Scientist: The target is phage-like element PBSX protein XkdP: MEMWLRQAEDRFRFPVIPPSISINGKSTINSSNILKVGEIATFGGVALKSINISSFFPNKEYSFCNYKGFPSPYDCVNKIQRWMNEGLILRFTVTETNINMEVIIEGFSYEERDGTRDVYFSLDLREYKRLQILRANPKK

The starting nanobody, numbered sequentially along its chain, is: QLQLVESGGGLVQAGGSMRLSCAASRNVDELLMGWHRQAPGKQRELVAKIASYLTDYADSVKGRFTISRDNTKNTVYLQMNSLKVEDTAVYYCAALSVEPRKQYWGQGTQVTVSS

Folding the sequences together gives this model.
């Protein structure tokens, strides 16, 4: 089993998976008239999932680590922070589950707590879906 | 303040089956639970783990071992089938809290597989 975030060829595998993940559906209805000729309806009623991942980046190998040779804690932090700062669309996957979706990073916090140099983090992901305006459109 | 108590170990013939139980002293729904083993002269290794959304196994036990939990009993199980002499080890129940990071270990239970 593997938990990943990836952006094209750039990818990150979580060294320690969280005991649980919280996936919440959210329906946002945005109805606005932002053009003189009409209104643009957003996808109200479509649940855009939010996901929180809370774990740590290990500074050494622990018994629950999913793999060996993982990046240092601050290499992990720097990669995630860069993806968030650049607003990149990522693919979040958990192998052997149905979890596979595009996401953006909405929030990322991290800290050291106990002198081990492990870095605890909380990562907030928002499902990304491309806007689909309803029309007679036989695209592939 | 989590106590883990393993049971179900003992002697079994190769090809046999055995079920280990791990009773927790409190609710463990929000913890990463797992089984580790330590064979004589070897390092302790992860055998199986269970999170709320998945189970995972070491390659050496895939298809033979099954981890499960009963949250109403605060108990985690390891069903071991098609046992091999190489499975002989002390088996430890373990729990990981990630916030704060804390690991908990049981006392271990001996599993001996005779040929």
């Amino acid at each position: 089993m593997e938990m990943w975030l990836r952006q094209a060829e750039d990818r990150f595998r979580f060294p320690v998976i969280p005991p649980s993940i919280s996936i919440n559906g959210k329906s946002t209805i945005n109805s606005s008239n932002i053009l003189k000729v009409g209104e643009i309806a957003t996808f109200g009623g479509v649940a855009l999932k939010s996901i929180n991942i809370s774990s740590f980046f290990p500074n050494k190998e622990y018994s629950f680590c999913n793999y060996k040779g993982f990046p240092s804690p601050y290499d992990c932090v720097n990669k995630i922070q860069r993806w968030m700062n650049e607003g990149l669309i990522l693919r979040f996957t958990v192998t052997e589950t149905n979890i596979n979706m595009e996401v953006i990073i909405e929030g990322f916090s991290y800290e050291e707590r106990d002198g081990t140099r492990d870095v605890y983090f909380s990562l907030d992901l928002r499902e990304y879906k491309r806007l689909q305006i309803l029309r007679a459109n036989p695209k592939k | 303040q989590l106590q883990l108590v393993e049971s179900g170990g003992g002697l079994v013939q190769a090809g046999g089956s055995m079920r280990l139980s791990c009773a927790a002293s409190r609710n463990v729904d929000e913890l990463l639970m797992g089984w580790h083993r330590q064979a004589p002269g070897k390092q302790r290794e992860l055998v199986a783990k269970i999170a709320s959304y998945l189970t995972d196994y070491a390659d050496s036990v895939k298809g033979r071992f099954t981890i499960s939990r009963d949250n109403t009993k605060n108990t985690v199980y390891l069903q071991m089938n098609s046992l091999k002499v190489e499975d002989t080890a002390v088996y430890y129940c373990a729990a990981l809290s990630v916030e704060p990071r804390k690991q908990y270990w049981g006392q271990g239970t001996q599993v001996t597989v005779s040929s």

Colleague: All structures and effects on binding here are a prediction model's presumably reasonable guesses, not measurements.

Scientist: What do L31Y and A51V do? In the binder, CDR1 Leu31 grazes target Pro19, and CDR2 Ala51 rests against it.

Colleague: They are predicted to destabilize the complex greatly. No reliable pose emerges, so contacts cannot explain the loss, and neither substitution can be blamed alone.

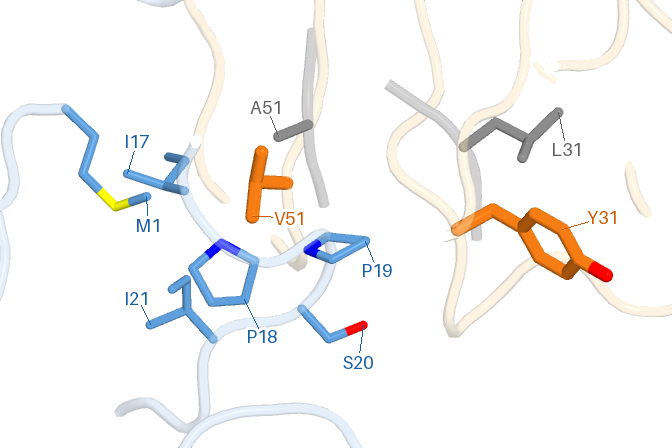
A51V and L31Y near target Ile17, Pro18 and Pro19, with old side chains gray, new ones orange and target residues blue. Here and below, any dashes link polar atoms that lie close in one sampled model; some don't hold up in repeat predictions, and the text doesn't count them.

Scientist: What about Y53F and L54T in CDR2? Tyr53 contacts target Met3, Pro18, Ser20 and Ile21 and hydrogen bonds to the Pro18 backbone, while Leu54 touches target Met1 and Thr97.

Colleague: This mutant is inferior by the score, and its placement is uncertain. Phenylalanine lacks the hydroxyl for that hydrogen bond, which may contribute.

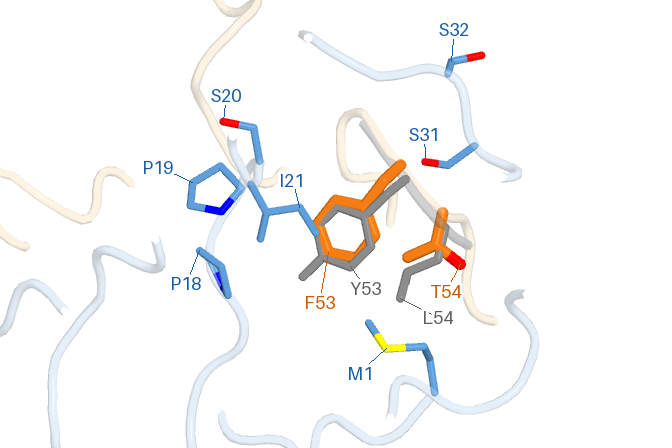
Y53F and L54T near target Met1, Pro18, Ser20 and Ile21.

Scientist: And A51L with Y53M, changing the alanine on target Pro19 and that same tyrosine?

Colleague: The pair is computed to be highly unfavorable, with no dependable pose. Losing both the tyrosine's ring and its hydroxyl is a plausible cause, although the substitutions are not separated.

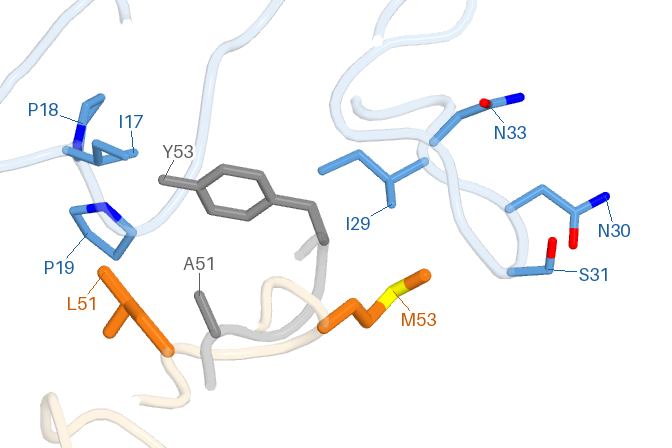
Y53M and A51L with target Ile17, Pro18 and Pro19.

Scientist: In CDR3, Val98 sits against target Pro19, Ser55 and Phe56, and Gln103 hydrogen bonds to target Ser63. How do V98I and Q103E fare?

Colleague: They are predicted to stabilize the complex, and this mutant becomes the parent sequence. Ile98 keeps the same partners, while Glu103 touches target Tyr62 and bonds to both the side chain and backbone of Ser63. Binder Leu54 loses target Thr97. Fuller nonpolar packing, the extra hydrogen bond or both could explain the gain.

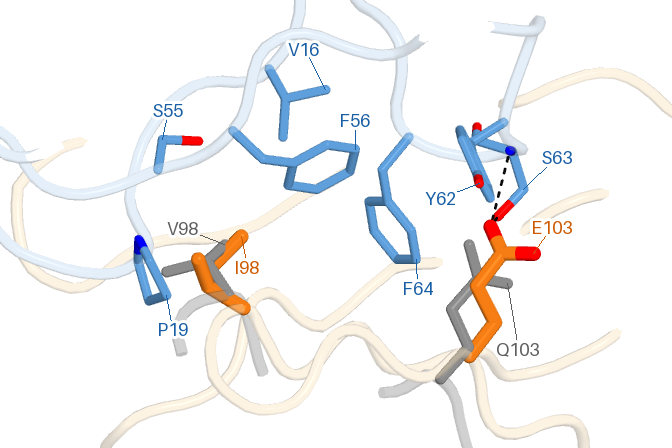
V98I and Q103E with target Pro19, Ser55, Phe56, Tyr62 and Ser63.

Scientist: What happens with L32E and P100L? Leu32 lies against target Pro19 and Phe64, and Pro100 only brushes target Tyr120.

Colleague: The mutant is far inferior by the score and cannot be placed reliably. Burying a carboxylate against two nonpolar rings is probably costly, though Leu100 may contribute too.

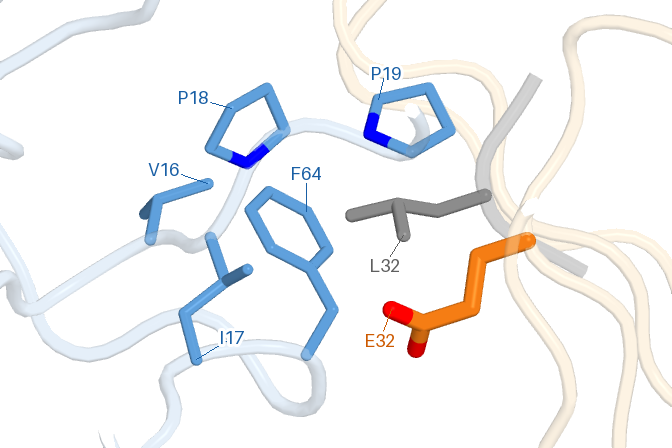
L32E near target Ile17, Pro19 and Phe64.

Scientist: And L31W alone, where the leucine hardly reaches target Pro19?

Colleague: That is computed to be unfavorable. Tryptophan still only grazes Pro19, and binder Lys49 loses its contact with target Phe64. The large ring apparently adds no useful packing.

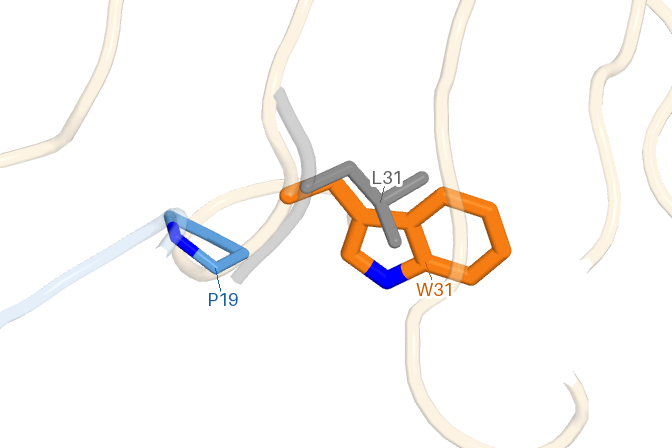
L31W beside target Pro19.

Scientist: What about L32R and Y53R? The leucine contacts target Pro19 and Phe64, and the tyrosine lies along target Met3 and Pro18 through Ile21.

Colleague: Together they are predicted to destabilize the complex severely, leaving no trustworthy pose. Both put charge against largely nonpolar surfaces, which likely offer little compensation for the water it must shed.

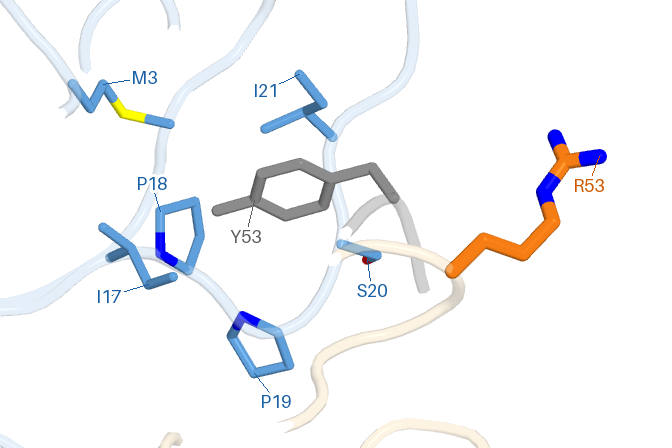
Y53R overlaid on the parent's pose, with target Met3 and Ile17 through Ile21.

Scientist: How does P100T do, given the proline's marginal contact with target Tyr120?

Colleague: It is superior by the score and joins the parent sequence. Thr100 itself still hardly touches the target, but its neighbors adjust. Binder Leu96 gains target Phe56, and the Glu99 backbone bonds to target Tyr120, although its packing against target Arg113 goes. Binder Arg101 trades a backbone hydrogen bond to Tyr120 for a side-chain one and loses its bond to target Tyr62. Threonine may let CDR3 settle into a shape that proline restricts.

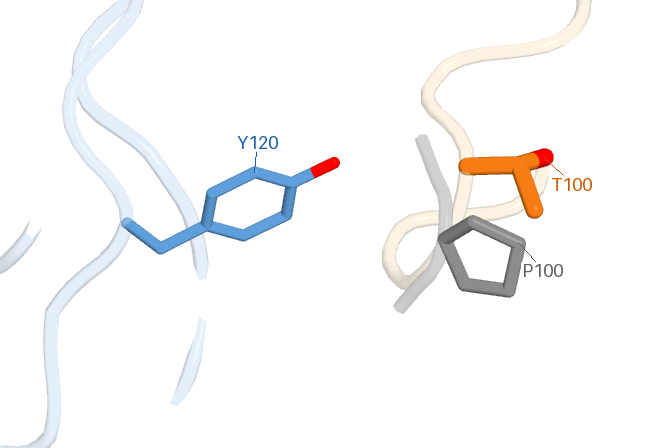
P100T beside target Tyr120.

Scientist: What of S52M with R101M? Ser52 bonds to the backbone of target Pro19 and touches Ser20. Binder Arg101 forms salt bridges with target Asp114 and Asp118, bonds to Thr116 and Tyr120, and leans on Phe56 and Tyr62.

Colleague: This is computed to be strongly unfavorable, and the pose is unresolved. Methionine can replace neither the serine's hydroxyl nor the arginine's charge, so either loss could be responsible.

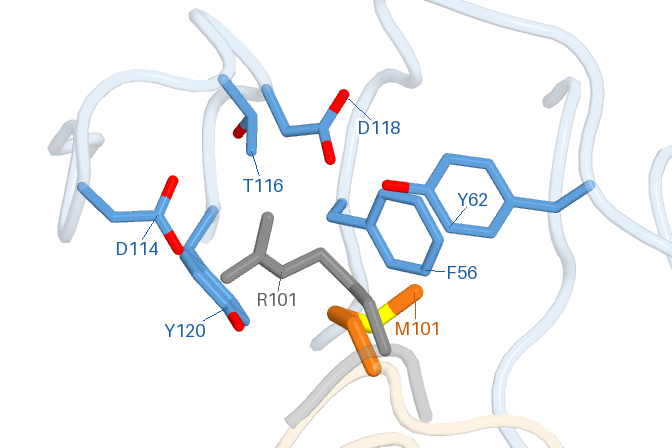
R101M overlaid on the parent's pose, with target Phe56, Tyr62, Asp114, Asp118 and Tyr120.

Scientist: And G34I, A51W and D56I? Gly34 skims target Phe64 and Ala51 touches target Pro19. Binder Asp56 contacts target Met1 and bonds to its backbone, close to the like charge of target Glu96.

Colleague: The mutant is much inferior by the score and sits differently on the target. Trp51 meets target Pro18, Pro19 and Ser54 through Phe56, Ile56 moves to target Phe56, Tyr62 and Phe64, and Ile34 has no consistent partner. The combined bulk may not fit the original arrangement.

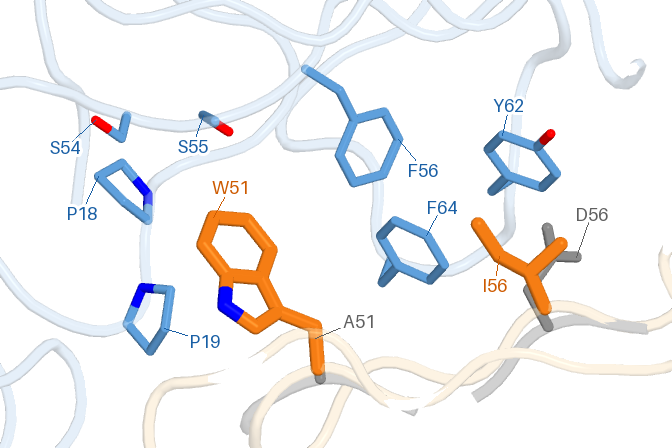
A51W and D56I, with the binders overlaid, near target Pro19, Phe56, Tyr62 and Phe64.

Scientist: What do E30D, M33T and A51L do? Glu30 lightly touches target Pro19 and Ser20, Met33 brushes target Phe64, and Ala51 rests on target Pro19.

Colleague: They are predicted to stabilize the complex, and all three carry forward. Leu51 reaches target Ile17 as well as Pro19, while Asp30 and Thr33 stay peripheral. Binder Leu96 gains target Tyr62, and binder Leu32 and Leu54 give up target Ile17. Leucine may fill this nonpolar spot better, though it cannot take sole credit. Its acceptance here suggests that Y53M was the trouble in the earlier A51L mutant.

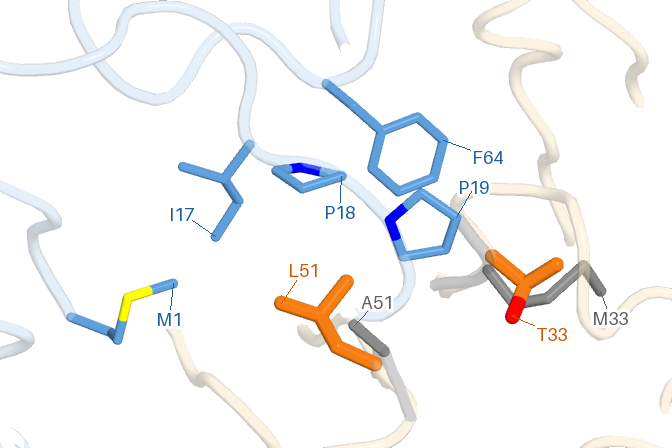
A51L and M33T with target Ile17, Pro19 and Phe64.

Scientist: Binder Glu99 bonds through its backbone to target Arg113 and Tyr120. What does E99F do?

Colleague: It is computed to be very unfavorable, with no credible pose. Backbone contacts alone do not explain that. Perhaps the negative charge near Arg113 matters, or the ring disturbs the loop.

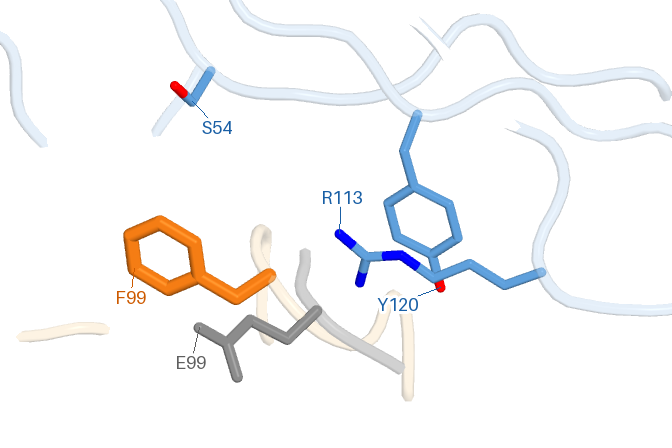
E99F overlaid on the parent's pose, with target Ser54, Arg113 and Tyr120.

Scientist: How about T33Y and Y53E? Thr33 just reaches target Phe64, while Tyr53 contacts target Met3 and Pro19 through Ile21 and bonds to the Pro18 backbone.

Colleague: They are predicted to destabilize the complex greatly, and no pose is convincing. Glutamate probably cannot reproduce the aromatic packing, and the bulk of Tyr33 could add to the cost.

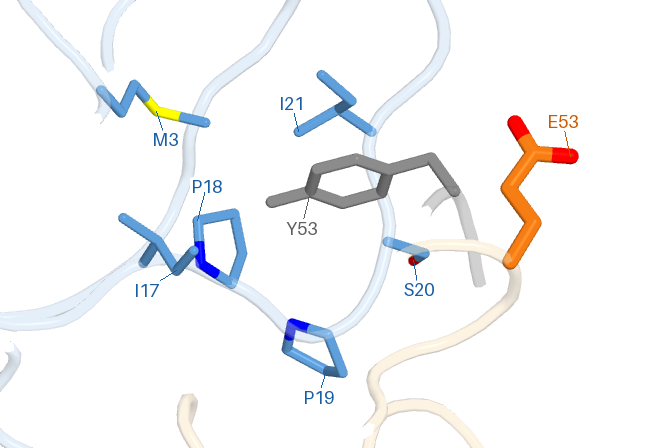
Y53E overlaid on the parent's pose, with target Met3 and Ile17 through Ile21.

Scientist: And L54G with D56S? Leu54 touches target Met1 and Thr97, and Asp56 holds target Met1 near Glu96.

Colleague: This mutant is computed to be favorable and becomes the parent sequence. Ser56 keeps the Met1 contacts, Gly54 hardly touches the target, and binder Tyr53 gains target Met1 and Val94. Glycine may give the tyrosine room to settle, and serine removes a possible charge repulsion.

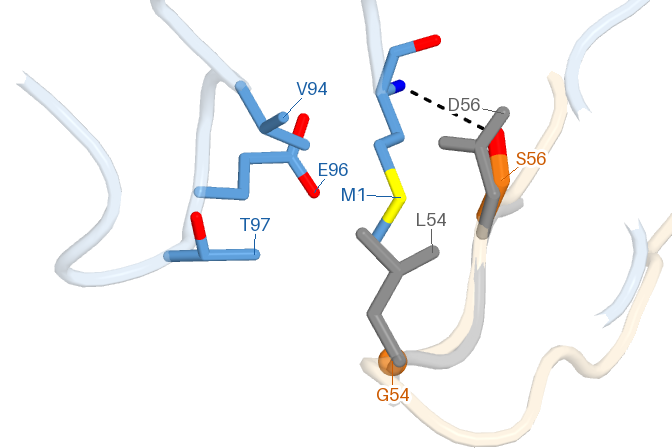
D56S and L54G with target Met1, Val94, Glu96 and Thr97.

Scientist: What about V28I with S56D? Val28 has no lasting target contact, and Ser56 touches target Met1 and bonds to its backbone.

Colleague: The score is essentially unchanged, so the parent sequence stays. Ile28 finds no steady partner, and Asp56 holds Met1 while again lying near target Glu96. That suggests the repulsion is minor and the previous gain owes more to L54G.

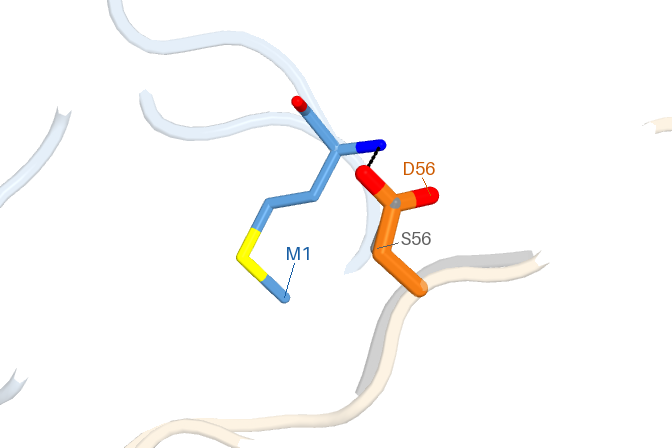
S56D beside target Met1.

Scientist: And Y53H alone? Tyr53 now contacts target Met1, Met3, Ser20, Ile21 and Val94, and bonds to the Pro18 backbone.

Colleague: It is inferior by the score. Histidine retains target Met1, Ser20 and Ile21 but loses Met3, Val94 and the hydrogen bond, and binder Leu51 loses target Ile17. The smaller ring seems unable to match tyrosine's reach.

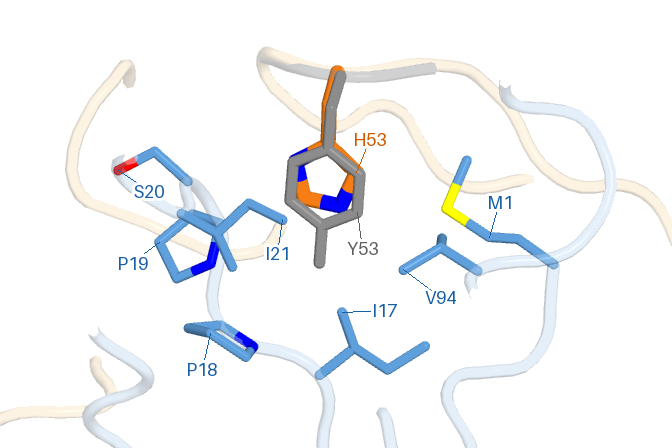
Y53H with target Met1, Pro18, Ser20, Ile21 and Val94.

Scientist: What do L31Y, L96F and I98V do? Leu31 grazes target Pro19, Leu96 lies among target Phe56, Tyr62 and Phe64, and Ile98 meets target Pro19, Ser55 and Phe56.

Colleague: Together they are computed to be about neutral and are not kept. All three retain their partners, while binder Leu51 gains target Met1 and Glu103 loses target Tyr62. These substitutions appear tolerated, although opposing effects could cancel.

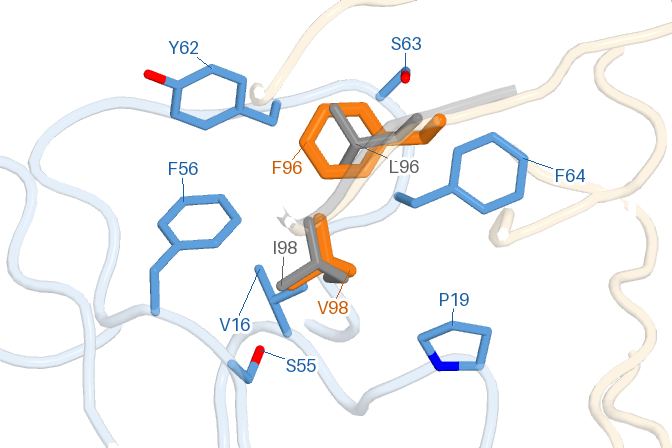
I98V and L96F with target Pro19, Ser55, Phe56, Tyr62 and Phe64.

Scientist: Which design ranks highest overall?

Colleague: The one carrying E30D, M33T, A51L, L54G, D56S, V98I, P100T and Q103E. It is far superior to the start by the score, and its interface is predicted with confidence: QLQLVESGGGLVQAGGSMRLSCAASRNVDDLLTGWHRQAPGKQRELVAKILSYGTSYADSVKGRFTISRDNTKNTVYLQMNSLKVEDTAVYYCAALSIETRKEYWGQGTQVTVSS

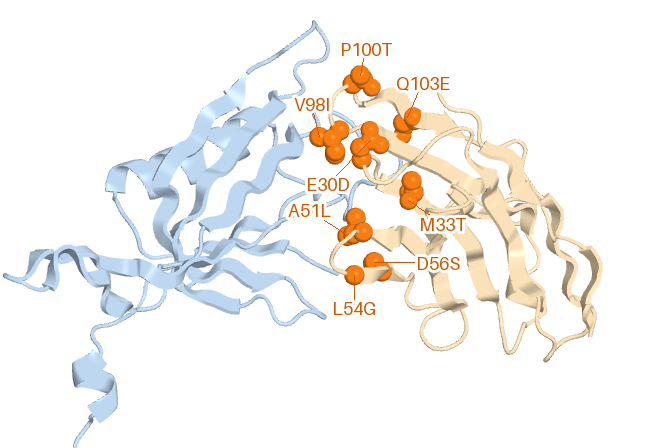
The whole complex, with the target pale blue, the binder pale orange and side chains that differ from the start as orange spheres.

Scientist: So what does this target want from a binder?

Colleague: The predictions favor nonpolar side chains at binder positions 32, 51, 96 and 98, covering target Ile17, Pro19, Phe56, Tyr62 and Phe64. In CDR2 they favor Ser52 and Tyr53 bonding to the backbone of target Pro19 and Pro18, with the tyrosine's ring packing broadly. In CDR3 they favor Arg101 pairing with target Asp114 and Asp118, Glu99 near target Arg113, and Glu103 joining framework His36 in bonding to target Ser63. Gly54 and Thr100 seem to help by letting their neighbors fit.

The predictions argue against replacing binder Tyr53, or placing phenylalanine at 99 or tryptophan at 31. Less certainly, since those substitutions come in combinations, they disfavor charge at 32, methionine at 52 and 101, and crowding 34, 51 and 56 with bulky side chains together.